# Fitting a minibinder to an actinomycete hydroxylase

A phenylalanine stood out from one helix of the target, a hydroxylase from Actinomycetes, beside a stretch of leucines and valines and a glycine-rich loop. Against this surface lay a three-helix minibinder of 65 residues. All structures and binding effects described here were computed, and none was measured.

Target: MDQDPAGAPGYDAAVVDLLGVLAYGELTAFIRMAGDCDLAPTLALKTRMGHLATVDFQHYEQLLEHMRERGIDPDAAMAPFVAPFSAFHERTRPRGWLEGLVKAYVGDGIAKDFYKEMSALVDEETRAVMSAALEDAGQADFVVEIVRDTIRSDAAAAGRLALWGRRLLGEALSQAQVVAVERDAMSALLVGGGLDLGEVGRMFSRLTENHQRRMTRMGLDA

Starting binder: HKTLAEQAHELMSGDFSIEAKEHAVILIRGKAKRLAKSGKDPEFLESVREALAVAEQMLAEEKAQ

Predicted complex (target, then binder):
Amino acid sequence: MDQDPAGAPGYDAAVVDLLGVLAYGELTAFIRMAGDCDLAPTLALKTRMGHLATVDFQHYEQLLEHMRERGIDPDAAMAPFVAPFSAFHERTRPRGWLEGLVKAYVGDGIAKDFYKEMSALVDEETRAVMSAALEDAGQADFVVEIVRDTIRSDAAAAGRLALWGRRLLGEALSQAQVVAVERDAMSALLVGGGLDLGEVGRMFSRLTENHQRRMTRMGLDA
Amino acid sequence: HKTLAEQAHELMSGDFSIEAKEHAVILIRGKAKRLAKSGKDPEFLESVREALAVAEQMLAEEKAQ
């Protein structure tokens, strides 16, 4: 408790920001998955996507409950992230159902990787709450199944989705900058008391490797 | 035992997107600002400023290409 970010000036504000951005991320993931669910081509796929959306909403509710237990106003905590998330979603508007699924897997994947890196910098209680909200409850397998099935019979789709995935990587990294680095408390948490640029580089390598793994799982060139 | 400037050079030389490198520059700049405000550690501040100068120059060169 006495050595780490927990004792640093602005630590409590950083925790508020992390819980707020993660909660808003889950709320928007729910909204987007539910909207994409309407586009699904079969009742069976609508049902599977409906389930995935409810998982996101359950994570959202758990984060809100935790914030309230700590005396954090969830609406105030989420408010700074509404505009930048809206801007990100406008820049990354999918052309249809399949691009929406890829966006959910790739975009959420990059964001969740970044929040997992941030979670290593916070106290054990906060980290446990974040880890629970970051769990994937079947979305990855679902998207991979659908994309692999599609590109097996449509090679042109594979090329288009690979390009889409690369665009999503660039946009999600820019969003991480706006969300995490431009807020003073979160920026201070990220670089801590000492500055270790070797560790920053290793973090970026992990994010890049995870993105490449997600693309490869879908059968797409990264 | 690499200096922060050497670490910055290695980071900015890495095979990362230009967005990731912009992120790194903002982190270093933020650290320098916080150290300057605190006034506590002038030798560390100078090291961070040297690293920032290296990182900013390398980013600018990459963006010009």

That phenylalanine, F204, was surrounded by binder residues L11, F16, A20, H23 and A24. Throughout, positions up to 65 belong to the binder and higher ones to the target. Each round mutated the current lead, the best design so far.

## Round 1: K31->E

K31, on helix 2, rested against target L195 and hydrogen-bonded to the loop backbone at G192 and G193. The glutamate variant scored below the starting design. E31 touched only V191, and contact between H23 and F114 was also lost. Glutamate cannot donate hydrogen bonds as lysine does, which probably loosened the hold on the loop.

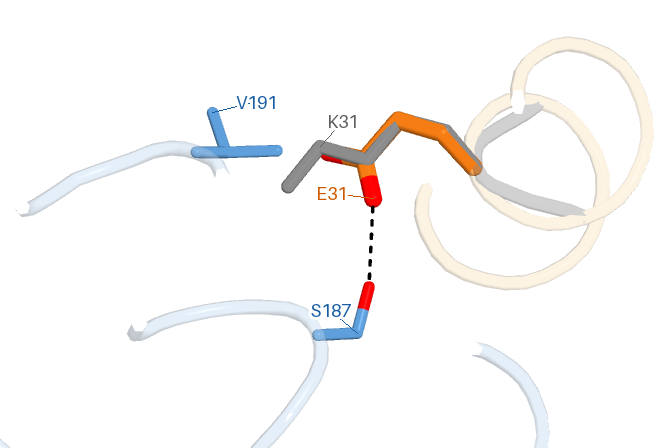
K31->E near target S187 and V191, with the old side chain gray, the new one orange and target residues blue. In every panel, a dashed line is a polar contact in that particular model; the text counts only contacts that most of the models share.

## Round 2: A20->S, R34->H, V48->I

A20 lay against target F204, R34 against A188, and V48 against L195. Together the mutations were predicted to be harmless, but were not kept. In a shifted pose, S20 hydrogen-bonded to S205 and H34 to D184, while I48 only grazed V191. The new polar contacts may have offset lost packing, including that of F16 on F204.

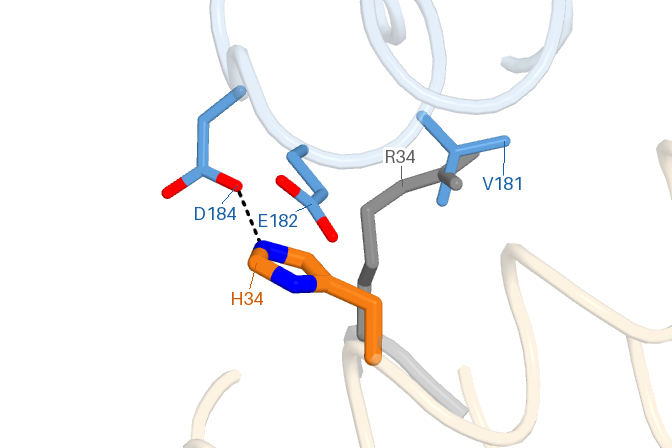
R34->H with target V181, E182 and D184.

## Round 3: A51->W

A51, on helix 3, just brushed target L197. With tryptophan there, the design scored far below the current lead. No reliable binding pose emerged, perhaps because the large ring could not fit where a methyl group had been.

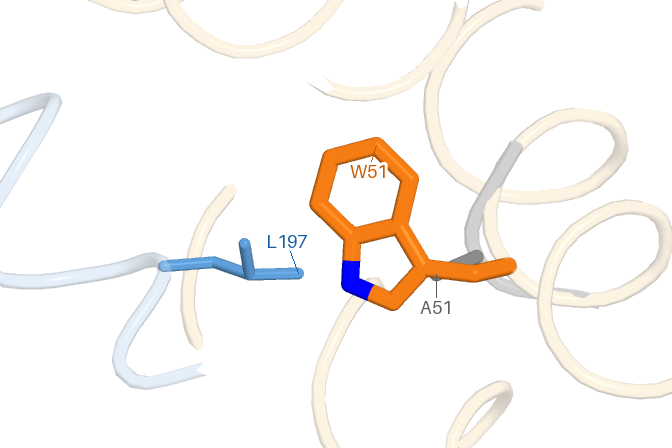
A51->W beside target L197.

## Round 4: L4->I, H23->S, A24->R

L4 contacted target L195, H23 met F114 and F204, and A24 lay against F204. The combination was expected to reduce affinity sharply, and the binder could not be placed with confidence. Removing a ring and adding a charge beside F204 were plausible causes, though neither was tested alone.

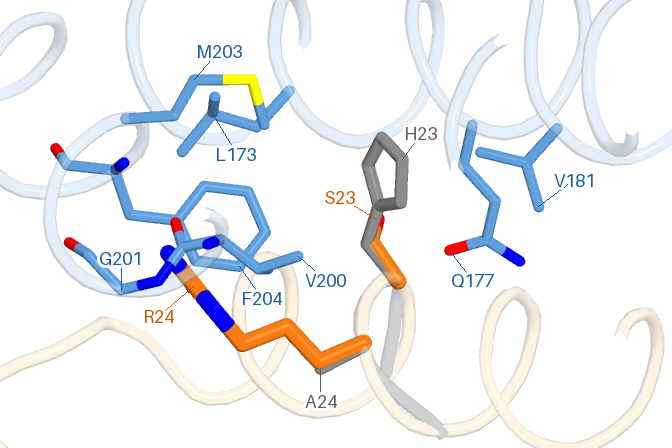
H23->S and A24->R overlaid on the earlier pose, near target Q177, V200 and F204.

## Round 5: I26->F

I26, on helix 2, leaned on target Q177 and V181. Phenylalanine was predicted to be harmful. It kept the same partners, but H23 lost F114, suggesting that the extra bulk disturbed neighboring packing.

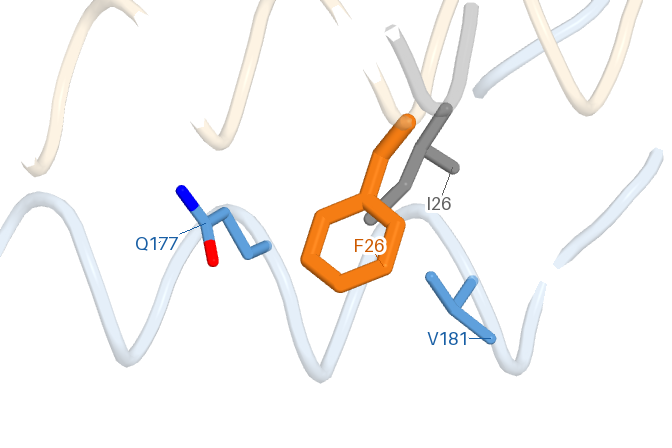
I26->F with target Q177 and V181.

## Round 6: L11->A, E19->D, F44->W

L11 nestled among target L197, V200 and F204; E19 skimmed the helix from G170 to Q177; F44 covered G194. This variant scored far below the current lead and had no dependable pose. Shortening L11 probably removed valuable hydrophobic contact, although the other mutations may have contributed.

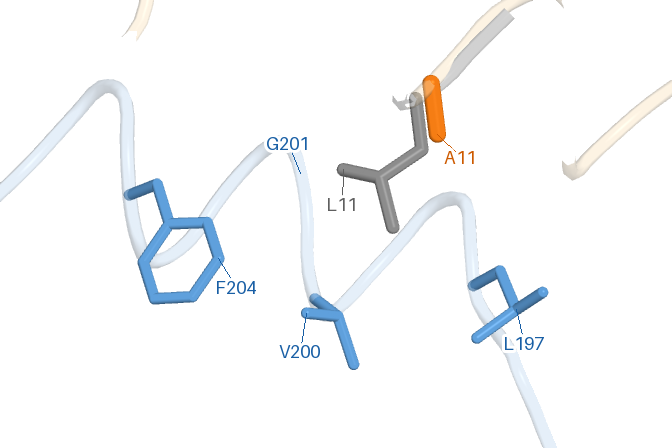
L11->A overlaid on the earlier pose, with target L197, V200, G201 and F204.

## Round 7: E19->A, A20->S, I26->V

E19 lightly touched target L173 and its neighbors, A20 met F204, and I26 met Q177 and V181. The variant scored about level with the current lead and was set aside. A19 settled against L173, while S20 and V26 retained their predecessors' partners. These positions apparently tolerated small side chains.

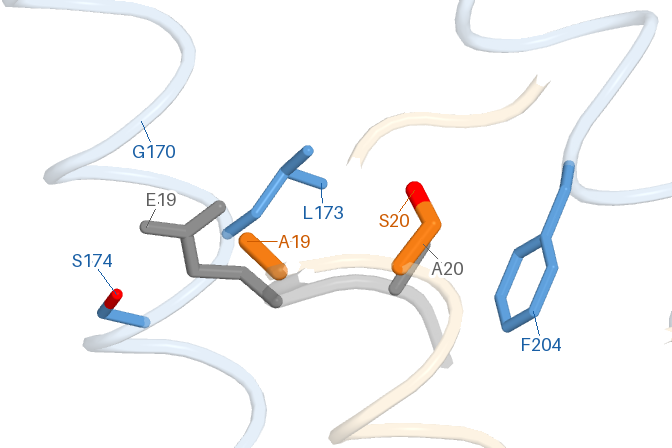
E19->A and A20->S with target G170, L173, S174 and F204.

## Round 8: G30->L

G30, on helix 2, had no lasting contact with the target. Leucine was expected to enhance affinity, and this variant became the current lead. L30 only grazed S187 and V191, but K31 and R34 gained contacts with V191 as L27 eased away from it. Such light contact hardly explained the gain; leucine may also have steadied the helix, since it favors helical structure more than glycine does.

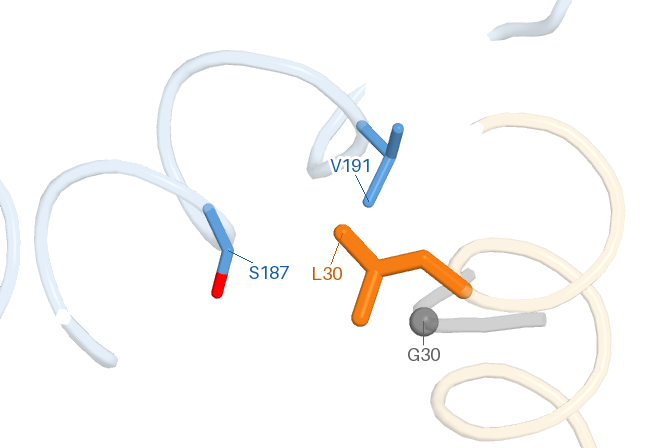
G30->L with target S187 and V191.

## Round 9: F16->Y, L30->F, A51->L

F16, in a binder loop, lay across target G201, F204 and S205. L30 skimmed S187 and V191, as A51 did L197. The set was predicted to be harmful. The binder adopted a different pose, with Y16 leaving F204 and hydrogen-bonding to D196, F30 meeting Q177, and L51 still brushing L197. Added bulk at any of these positions could have disfavored the earlier arrangement.

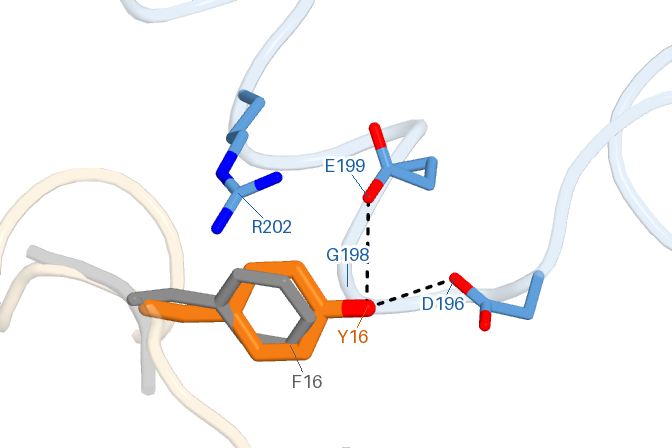
F16->Y with target D196, G198, E199 and R202.

## Round 10: I28->S

I28, on helix 2, pressed against target L197. The serine variant scored far below the current lead, with no trustworthy pose. A small polar side chain probably left a gap in hydrophobic packing, against the target or within the binder.

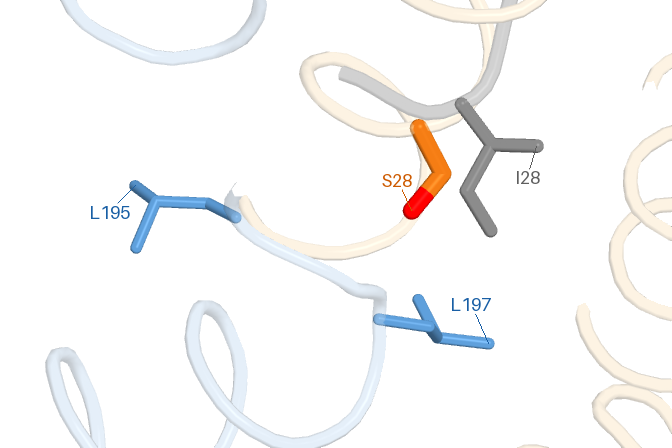
I28->S with target L195 and L197.

## Round 11: A51->I

A51 still made only glancing contact with target L197. Isoleucine was expected to reduce affinity greatly, and the binder's placement became uncertain. Every variant that enlarged this residue had fared worse, which suggested a tightly confined position.

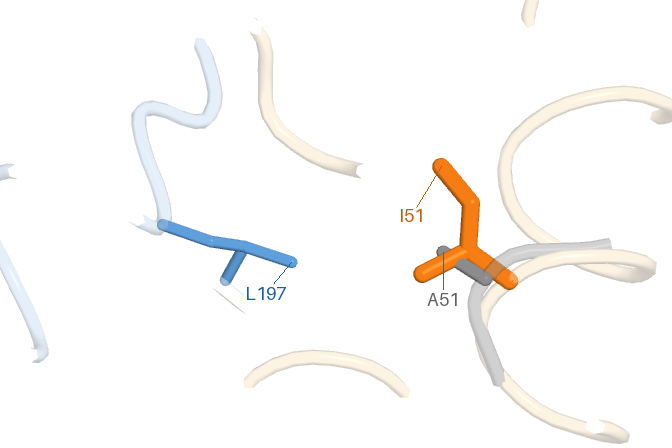
A51->I overlaid on the earlier pose, beside target L197.

## Round 12: L30->F

L30 sat just within reach of target S187 and V191. Phenylalanine, this time alone, scored below the current lead. F30 made fuller contact with V181, S187 and V191, but R34 lost V191. More contact did not mean a better fit, possibly because the rigid ring crowded its neighbors.

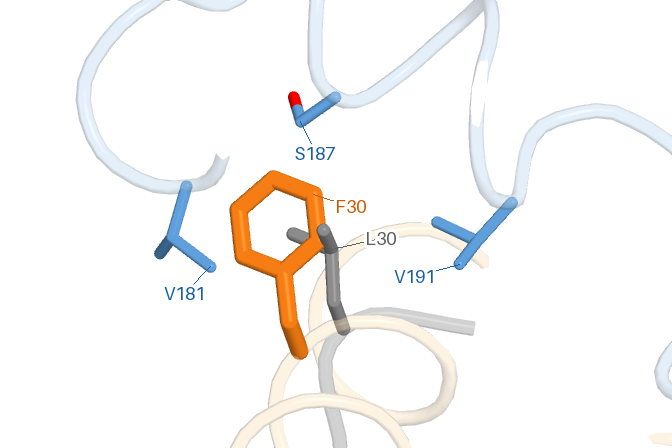
L30->F with target V181, S187 and V191.

## Round 13: Q7->L, E19->M, L27->F

Q7 hydrogen-bonded to the target backbone at L197 and G198, E19 rested on G170 and L173, and L27 grazed L190, V191 and V200. The combination was predicted to be harmful. L7 touched L197 without those hydrogen bonds, M19 moved to L169 and T208, and F27 spread across the hydrophobic patch as far as F204. In the shifted pose, L11 lost L197 and V200, and F16 lost F204. These losses may have outweighed the new packing.

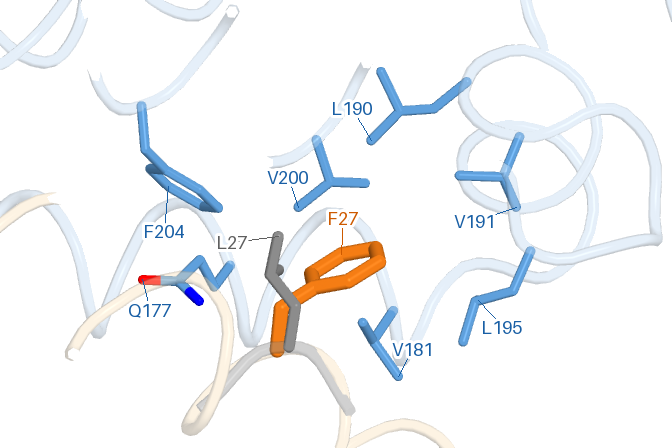
L27->F among target residues including L190, V191, V200 and F204.

## Round 14: K31->E

With L30 now beside it, K31 hydrogen-bonded to the target backbone at V191 and G193 and lay against V191 and L195. The glutamate variant scored far above the current lead and replaced it. The pose shifted: E31 hydrogen-bonded to S187, and A24 and L27 gained F204, although L11 and F16 lost some packing.

The same mutation had been predicted to be harmful in round 1, and the backgrounds differed only at position 30. Leucine there presumably favored an arrangement in which glutamate could find a hydrogen-bond donor.

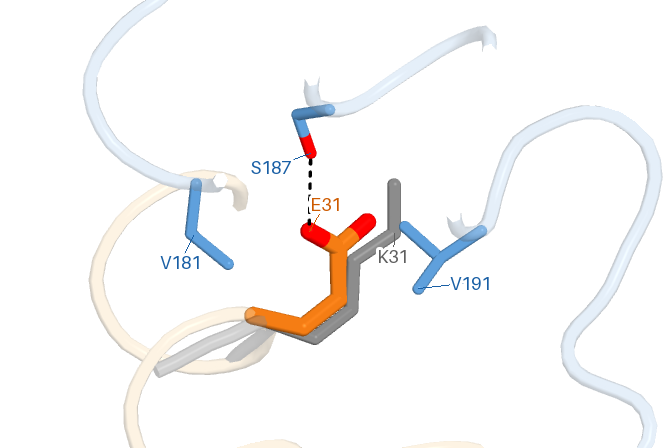
K31->E with target V181, S187 and V191.

## Round 15: H23->F, A24->M, L45->Y

H23 touched target L173 and F204 and hydrogen-bonded to Q177, A24 met F204, and L45 had no persistent target contact. The mutations were predicted to be helpful and were kept. After another shift in pose, F23 fitted among F114, A176, Q177, A180 and F204. M24 lay against F204, while Y45 stayed off the interface. Fuller nonpolar packing around the target's phenylalanines was a likely reason, though no mutation was tested separately.

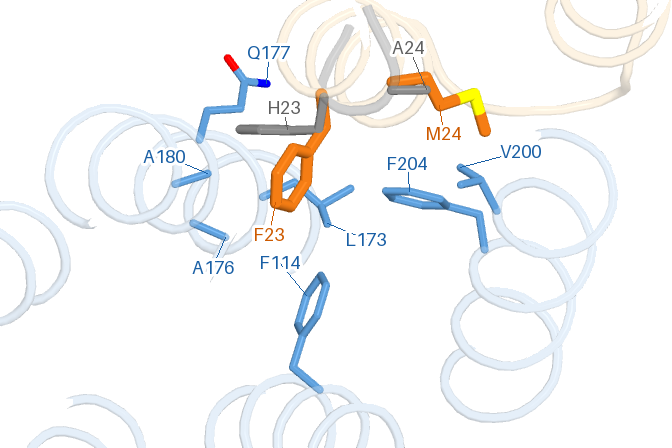
H23->F and A24->M with target residues including F114, Q177 and F204.

## What this target wants from a binder

The best design came from round 15. It carried H23->F, A24->M, G30->L, K31->E and L45->Y, and scored far above the start, with a confidently predicted interface.

Final binder: HKTLAEQAHELMSGDFSIEAKEFMVILIRLEAKRLAKSGKDPEFYESVREALAVAEQMLAEEKAQ

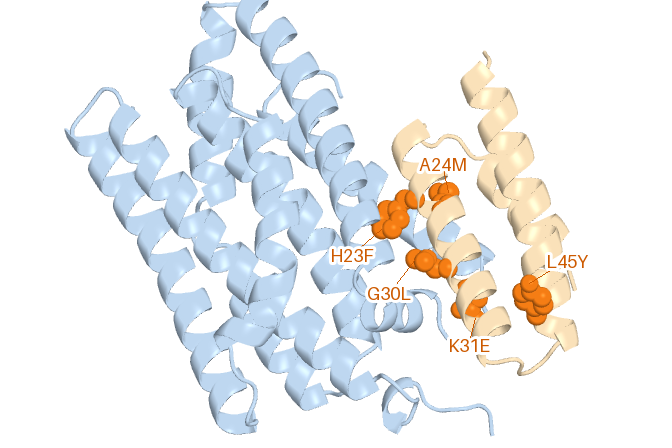
The final complex, with the target pale blue, the binder pale orange and the mutated side chains as orange spheres.

The predictions favored a nonpolar collar around target F204: aromatic rings at binder positions 16 and 23, a small residue at 20 and methionine at 24. They also favored aliphatic side chains at 4, 11, 27, 28 and 48 against the leucines and valines from L190 to V200, with Q7 hydrogen-bonding to the L197 backbone. Leucine was preferred at 30, and glutamate at 31 only once that leucine was present. In the final model, E31 lay against L195, while R34 hydrogen-bonded to S187 and formed a salt bridge with D184.

The predictions disfavored enlarging A51, serine at 28, and phenylalanine at 26 or in place of L30. Less certainly, because these mutations came in groups, they argued against shortening L11, enlarging L27 or putting arginine at 24 beside target F204.